Client: My target is a peptidase A2 domain-containing protein from Bacillales: MATYTELAAIPGSIQNDAFYFNLDVNGRTVSNMILDTGAFELTFNAQVAQSLGLPNLGAIQIGGVGGTASAYRSECNLVIGGQAFGNVPCIVDPSFSDAGLFGLRFFVDNQLSLALDTVNQQLLILGAETAG

The starting nanobody is: QVQLVESGGGLVQAGGSLRLSCAASRRLSSSFTVAWFRQAPGKEREFVAKILLIFNLPTYGDSVKGRFTISRDNAEYLVYLQMDSLKPEDTAVYYCAARDRIQLSSSPDKFDYWGQGTQVTVSS

Computed backbone of the complex, before any changes:
Amino acid sequence: MATYTELAAIPGSIQNDAFYFNLDVNGRTVSNMILDTGAFELTFNAQVAQSLGLPNLGAIQIGGVGGTASAYRSECNLVIGGQAFGNVPCIVDPSFSDAGLFGLRFFVDNQLSLALDTVNQQLLILGAETAG
Amino acid sequence: QVQLVESGGGLVQAGGSLRLSCAASRRLSSSFTVAWFRQAPGKEREFVAKILLIFNLPTYGDSVKGRFTISRDNAEYLVYLQMDSLKPEDTAVYYCAARDRIQLSSSPDKFDYWGQGTQVTVSS
């Protein structure tokens, strides 16, 4: 049986049927990131990517609801829960109209669980362990 | 696979301080939990401290709270145990242990990787 422990909580708001929050990227605050558990990669639109100085590390093909777009790989530094995470892979998708998506990569790479607390409007970052 | 090597043990007077290091053979990603255990002669292995490398969250055994501090280095190869206000009761072999996942339990059997141990002796 797993026990879940809250390791961090990220405040945000639920608007337009989605959870929006601020994310510190490359020393700047990116407002209106959307939590998207249907996506894997951290993704930014072109305007945000330009403001963050994100390098183009190679073109990629992205499939999604809006079809195929000319997108590229990049990487960035995040601060989440007061901790820095360097060299985080991300995607720049010029066809994306919102600021960006926060997908599952962060949780998978760090072996974390998540919960969306809609009552208190926060993203909970959880550790899951077998009780000893 | 990761190999762990403890260092920094030795003889110290009561009231003194000592810093143990646990060196990993590779970079310890944030998914790791690293712990210190100790074993005195004739006693069971005792939990001392652990740190979840995600968010650097420490937990301490009751007998060492307020005196010992666990931390990690910026290069992510070392975990330290700072031991202050040492008592003769702290005399033991200290072991570094690790698991490549969040580990909330303080039980030794939940840890996969172990060092060989370093002796700490606190004299009166």
């Amino acid at each position: 049986m797993a026990t879940y422990t809250e390791l961090a909580a990220i405040p945000g708001s639920i608007q337009n049927d989605a959870f929006y929050f601020n994310l510190d990227v490359n020393g700047r605050t990116v407002s209106n990131m959307i939590l998207d558990t249907g996506a894997f990669e951290l993704t930014f639109n072109a305007q945000v990517a330009q403001s963050l100085g994100l390098p183009n590390l190679g073109a990629i093909q992205i499939g999604g609801v809006g079809g195929t777009a000319s997108a590229y790989r990049s990487e960035c530094n995040l601060v989440i829960g007061g901790q820095a995470f360097g060299n985080v892979p991300c995607i720049v998708d010029p066809s994306f109209s919102d600021a960006g998506l926060f997908g599952l990569r962060f949780f998978v790479d760090n072996q974390l669980s998540l919960a969306l607390d809609t009552v208190n409007q926060q993203l909970l970052i959880l550790g899951a362990e077998t009780a000893g | 696979q990761v190999q762990l090597v403890e260092s920094g043990g030795g003889l110290v007077q009561a009231g003194g301080s000592l810093r143990l290091s646990c060196a990993a053979s590779r970079r310890l990603s944030s998914s790791f939990t690293v712990a210190w255990f100790r074993q005195a002669p004739g006693k069971e292995r005792e939990f001392v401290a652990k740190i979840l490398l995600i968010f650097n969250l420490p937990t301490y055994g009751d007998s060492v709270k307020g005196r010992f501090t666990i931390s990690r280095d910026n290069a992510e190869y070392l975990v330290y145990l700072q031991m202050d206000s040492l008592k003769p009761e702290d005399t033991a072999v200290y072991y570094c242990a690790a698991r490549d996942r969040i580990q909330l339990s303080s039980s030794p059997d939940k840890f996969d990787y172990w060092g060989q141990g370093t002796q700490v002796t606190v004299s009166s």

Where is the site?

Consultant: It spans target strand residues Thr3 to Ala8, Ile80, Gln83, Phe85, Ile125 and Gly127 to Glu129, helical Phe106 and Asn110, and loop residues Gly81, Gln111 and Leu112. Nanobody numbering is sequential. All structures and binding outcomes here are computed, with no experiment behind them.

Client: What does Ile54Leu do in the binder's CDR2?

Consultant: Predicted binding is reduced. The swap only moves a side-chain branch, but neither design has a reliable pose, so contacts cannot explain the result.

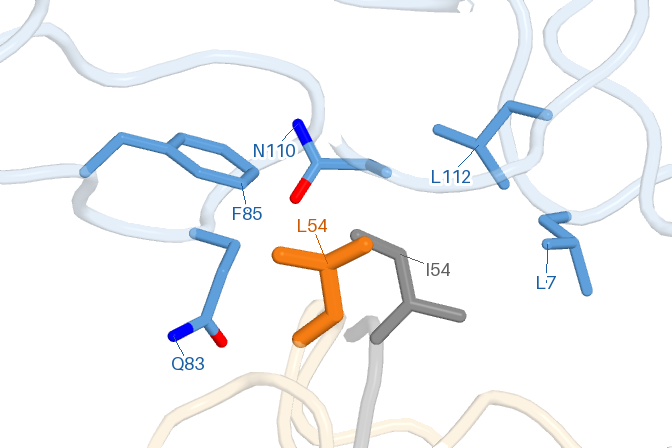
Ile54Leu near target Phe85, Asn110 and Leu112, with the old side chain gray, the new orange and target residues blue. Here and below, any dashes link polar atoms that lie close in one sampled model; the text counts only contacts that most of the models share.

Client: And Leu53Tyr/Ile102Gln/Gln103Tyr/Leu104Lys, across CDR2 and CDR3?

Consultant: This variant reduces predicted binding. Three aliphatic side chains become more polar, possibly costing hydrophobic contact, though there is no dependable pose to check.

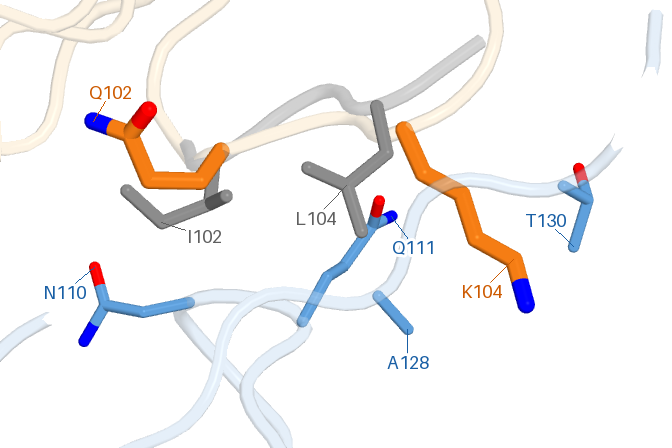
Leu104Lys and Ile102Gln near target Asn110, Gln111 and Ala128, with the old binder laid onto the new pose.

Client: What about Phe55Leu/Lys110Val?

Consultant: Predicted binding is again reduced. CDR2 loses an aromatic ring and CDR3 a positive charge, and the binder's placement stays uncertain. The starting design remains the baseline.

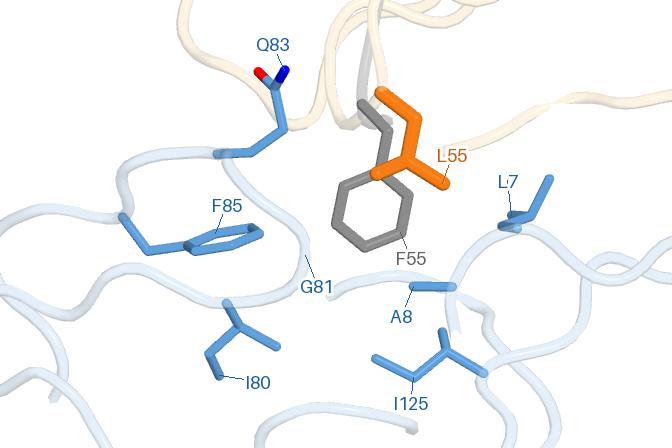
Phe55Leu among target Leu7, Gln83, Phe85 and Ile125.

Client: How does Leu57Ile/Asp100Asn fare?

Consultant: It improves predicted binding and becomes the baseline. A credible pose appears, with CDR2's Ile57 against target Leu7 and CDR3's Asn100 grazing target Gln111. Either the altered branching or the removal of a negative charge could be responsible.

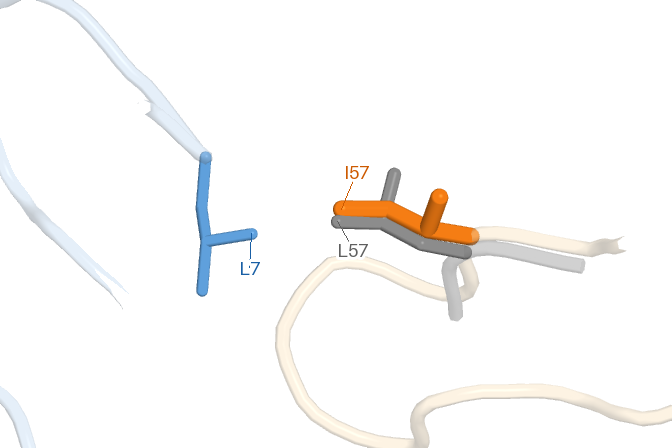
Leu57Ile beside target Leu7.

Client: What happens with Ile54Arg/Asn100Arg/Ile102Ser?

Consultant: Predicted binding is greatly reduced, and the pose becomes uncertain. In the baseline, Ile54 nestles against target Phe85, Asn110 and Leu112, while binder Asn100 and Ile102 make only glancing contacts. Charged arginine probably suits that largely hydrophobic patch poorly, although the other swaps may contribute.

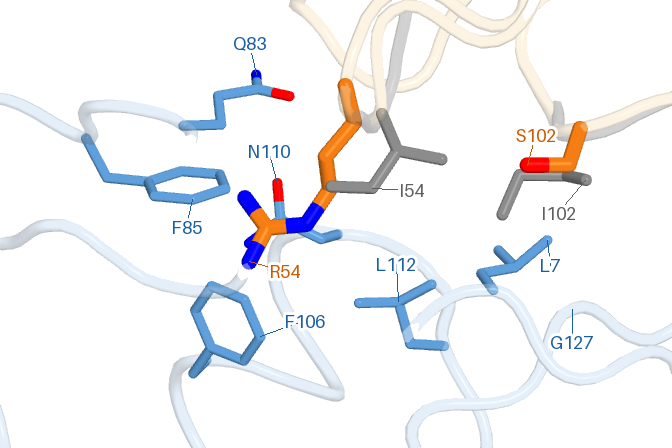
Ile54Arg and Ile102Ser laid onto the baseline pose, near target Phe85, Leu112 and Gly127.

Client: And Ser31Thr/Phe55Tyr/Ile57Phe/Asn100Glu?

Consultant: This sharply reduces predicted binding, leaving no trustworthy pose. Binder Phe55 ordinarily sits among target Leu7, Ala8, Gly81, Gln83, Phe85 and Ile125. An added hydroxyl may be hard to bury there, and a ring at binder position 57 could crowd target Leu7. Ser31 in CDR1 and Asn100 in CDR3 only brush target Gln111 beforehand.

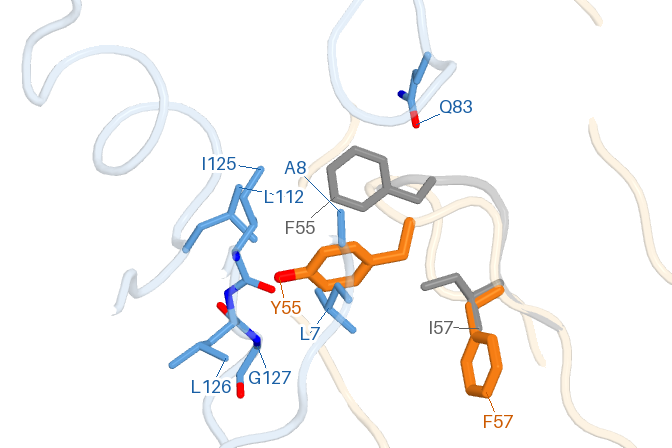
Phe55Tyr and Ile57Phe laid onto the baseline pose, near target Leu7, Ala8 and Ile125.

Client: What does Gln103Ile do alone?

Consultant: Predicted binding is improved, so the swap is kept. Both side chains scarcely reach target Glu129, but binder Asn100 gains a backbone hydrogen bond to target Gln111, and binder Leu104 now meets target Thr3. The benefit may be indirect, with beta-branched isoleucine shaping CDR3.

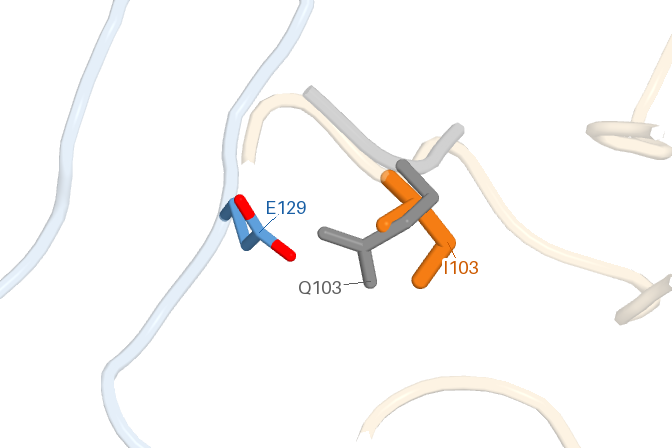
Gln103Ile beside target Glu129.

Client: How about Leu52Ile/Ile57Lys/Leu104Val/Pro108Ala?

Consultant: Together they improve predicted binding, and all enter the baseline. Ile52 rests on target Leu7, which leucine only skims. Lys57 keeps its own Leu7 contact and adds a hydrogen bond to the backbone of target Glu6, as suits a long hydrocarbon stem with a polar tip.

Binder Val104 trades target Ala128 for Tyr4, retaining Thr3, Thr5 and Glu129, including its backbone hydrogen bond to Glu129. Binder position 108 makes no lasting contact either way. Elsewhere, binder Lys110 gains a salt bridge with Glu129, while binder Ser30, Leu53 and Asn100 lose hydrogen bonds to target Asn110, Gln83 and Gln111, respectively. No single swap can take the credit.

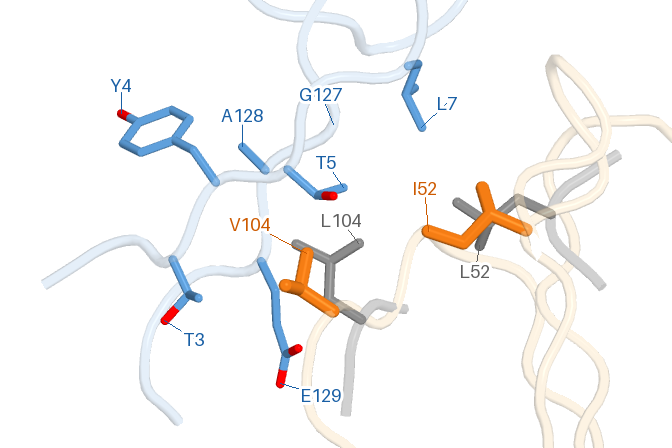
Leu104Val and Leu52Ile near target Thr3, Tyr4, Thr5, Leu7 and Glu129.

Client: What comes of Ile52Leu/Ile102Arg?

Consultant: Predicted binding is strongly reduced, with no reliable pose. In the baseline, Ile52 contacts target Leu7 and Ile102 lies against target Gly127. Earlier designs dock with Leu52, so the likelier cause is a bulky, charged arginine against the backbone that glycine leaves exposed.

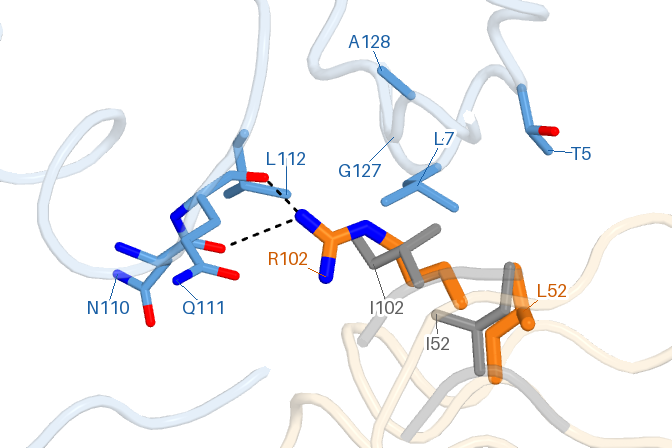
Ile102Arg and Ile52Leu near target Leu7, Leu112 and Gly127.

Client: And Ile52His/Phe55His/Val104Leu/Ser105Arg?

Consultant: The variant has greatly reduced predicted binding and no settled placement. Polar histidines replace two hydrophobic residues around target Leu7. Larger side chains also replace binder Val104 and Ser105, whose backbones hydrogen-bond to target Glu129, so both loops may be disturbed.

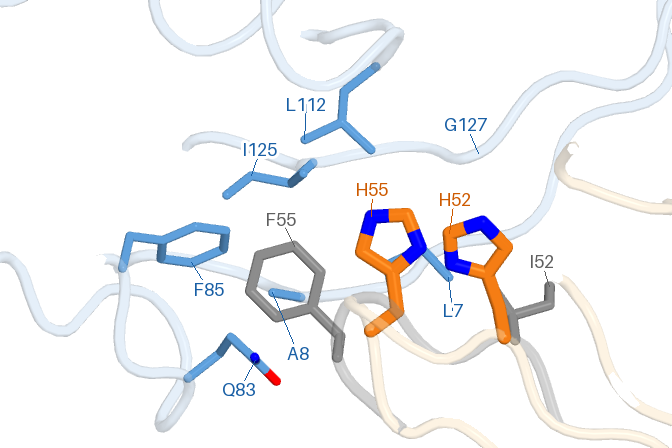
Phe55His and Ile52His laid onto the baseline pose, near target Leu7, Phe85 and Ile125.

Client: What about Asn56Tyr/Ile102Met?

Consultant: Predicted binding is much reduced, and the pose is no longer dependable. Binder Asn56 only grazes target Gln83, but tyrosine might need more room. Flexible methionine might also fit target Gly127 less snugly than isoleucine.

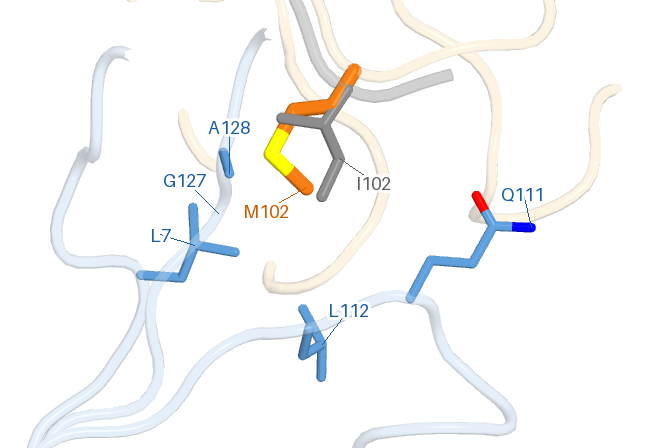
Ile102Met near target Gln111, Leu112 and Gly127.

Client: How does Ser105Val do?

Consultant: It reduces predicted binding. Valine keeps the backbone hydrogen bond to target Glu129 and leans on target Thr3 and Glu129, but serine's side-chain hydrogen bond to that glutamate is lost. Here, the new packing apparently fails to compensate.

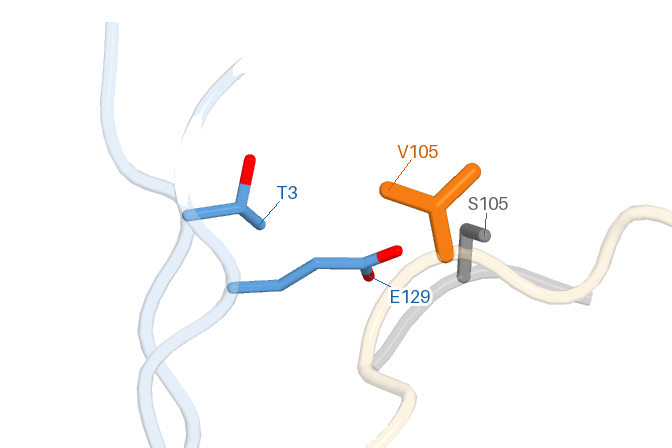
Ser105Val beside target Thr3 and Glu129.

Client: And Leu53Phe/Ile54Val/Ile102Leu/Ile103Asn?

Consultant: Predicted binding is heavily reduced, although a pose survives. The smaller Val54 keeps target Phe85 but loses Asn110 and Leu112, and binder Leu102 only skims target Gly127 and its surroundings. Binder Val104 shifts toward target Gly127 and Ala128, giving up Thr3, Tyr4 and its backbone bond to Glu129. Binder Asn103 gains hydrogen bonds to target Thr130, while Phe53, like leucine, hardly reaches target Gln83. The new polar contacts seem a poor exchange for close packing.

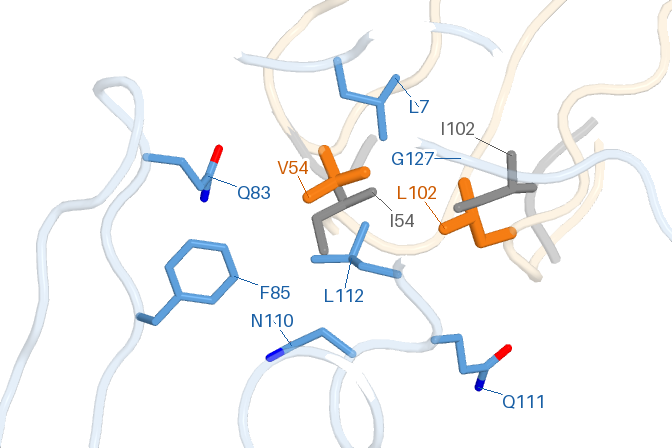
Ile102Leu and Ile54Val near target Phe85, Asn110, Leu112 and Gly127.

Client: What does Arg99His/Ser105Val/Ser106Pro do?

Consultant: Predicted binding is improved, making this the baseline. Val105 retains just the backbone bond to target Glu129, and binder positions 99 and 106 have no persistent target contact before or after. Since Ser105Val alone is unfavorable, the gain presumably depends on one or both companion swaps. Proline might stiffen CDR3, but the contacts offer no explanation.

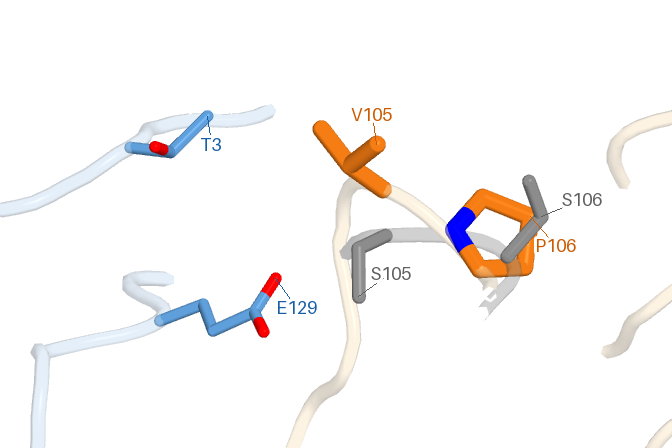
Ser105Val and Ser106Pro with target Thr3 and Glu129.

Client: How about Ile52Leu/Lys57Asp/Ile103Gln/Val105Ser?

Consultant: That greatly reduces predicted binding and leaves the pose unresolved. Three swaps restore residues found in earlier docked designs, casting suspicion on Asp57. Short and negative, it is unlikely to reproduce lysine's packing against target Leu7 or its bond to the Glu6 backbone. Undoing the helpful Gln103Ile may also matter.

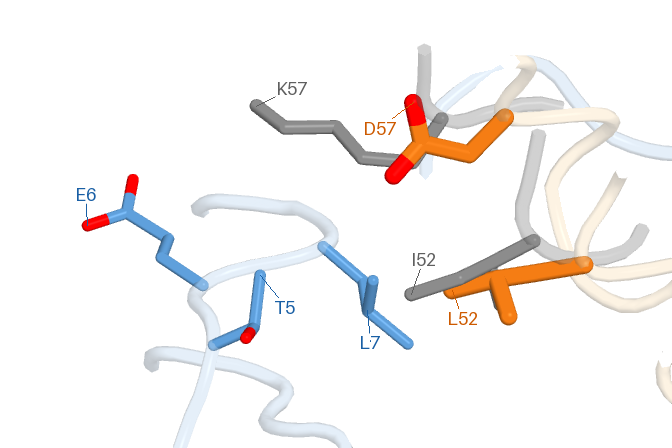
Lys57Asp and Ile52Leu near target Thr5, Glu6 and Leu7.

Client: And Ile54Gly/Ile102Leu/Val105Ala?

Consultant: Predicted binding is severely reduced, with no convincing pose. Glycine removes the side chain that meets target Phe85, Asn110 and Leu112, plausibly the main cost. Leucine also reshapes the contact with target Gly127, whereas alanine could in principle keep the backbone bond to target Glu129.

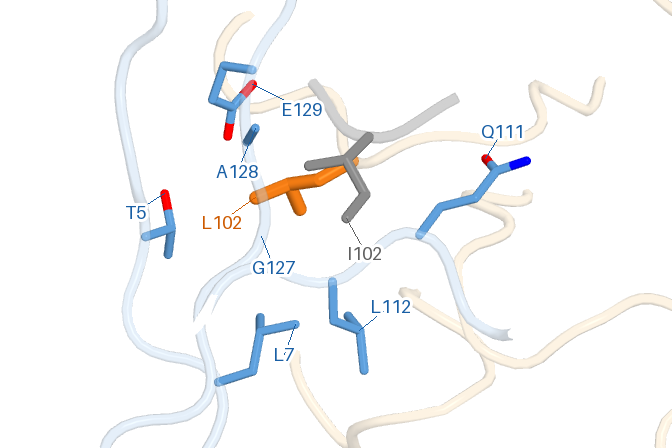
Ile102Leu near target Leu7, Leu112 and Gly127.

Client: What happens with Lys110Arg?

Consultant: This swap reduces predicted binding. Both residues lie against target Glu129 and form a salt bridge with it, so the contacts do not reveal why lysine is preferred.

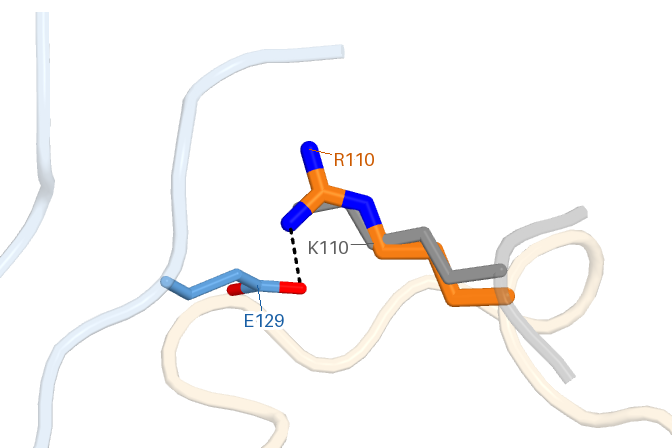
Lys110Arg beside target Glu129.

Client: What about Ile54Leu/Phe55Tyr/Asn56Asp?

Consultant: Predicted binding is greatly reduced, and the placement becomes unreliable. Both binder residues contacting target Phe85 change, one in branching and one by a hydroxyl, while a negative charge arrives near target Gln83. This suggests a patch sensitive to modest changes, though their effects cannot be separated.

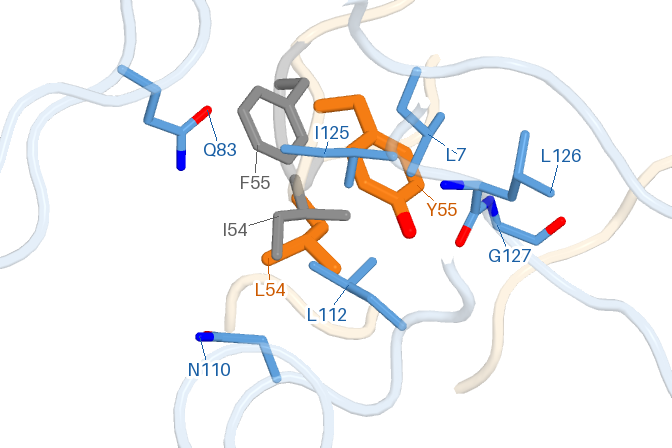
Phe55Tyr and Ile54Leu laid onto the baseline pose, near target Leu7, Gln83 and Leu112.

Client: Which design comes out best overall?

Consultant: The baseline established by Arg99His/Ser105Val/Ser106Pro, with a confidently modelled interface and predicted binding far above the start. It carries Leu52Ile/Leu57Lys/Arg99His/Asp100Asn/Gln103Ile/Leu104Val/Ser105Val/Ser106Pro/Pro108Ala.

Its sequence is: QVQLVESGGGLVQAGGSLRLSCAASRRLSSSFTVAWFRQAPGKEREFVAKIILIFNKPTYGDSVKGRFTISRDNAEYLVYLQMDSLKPEDTAVYYCAAHNRIIVVPSADKFDYWGQGTQVTVSS

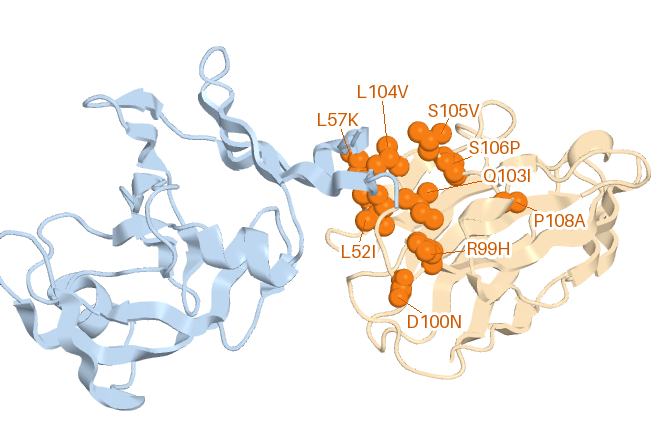
The whole complex, with the target pale blue, the binder pale orange and side chains that differ from the start as orange spheres.

Client: So what does this target want from a binder?

Consultant: The predictions favor a closely fitted, hydrophobic CDR2. Binder Ile52 covers target Leu7, Ile54 meets target Phe85 and Leu112, and Phe55 places a plain aromatic ring among target Leu7, Phe85 and Ile125. Binder Lys57 combines packing with a hydrogen bond to the target backbone.

In CDR3, they favor Ile102 against target Gly127, isoleucine over glutamine at 103, and compact Val104 along target Thr3 to Tyr4 and Thr5. Target Glu129 is the polar anchor, held by the backbones of binder residues 104 and 105 and by a salt bridge from binder position 110, where lysine outperforms arginine.

They disfavor shrinking or charging binder position 54, adding polarity at 52 or 55, placing an acid at 57, and replacing Ile102. Those warnings come from combined swaps, so each remains an inference. Even conservative changes deserve caution, since Ile54Leu and Lys110Arg each reduce predicted binding alone.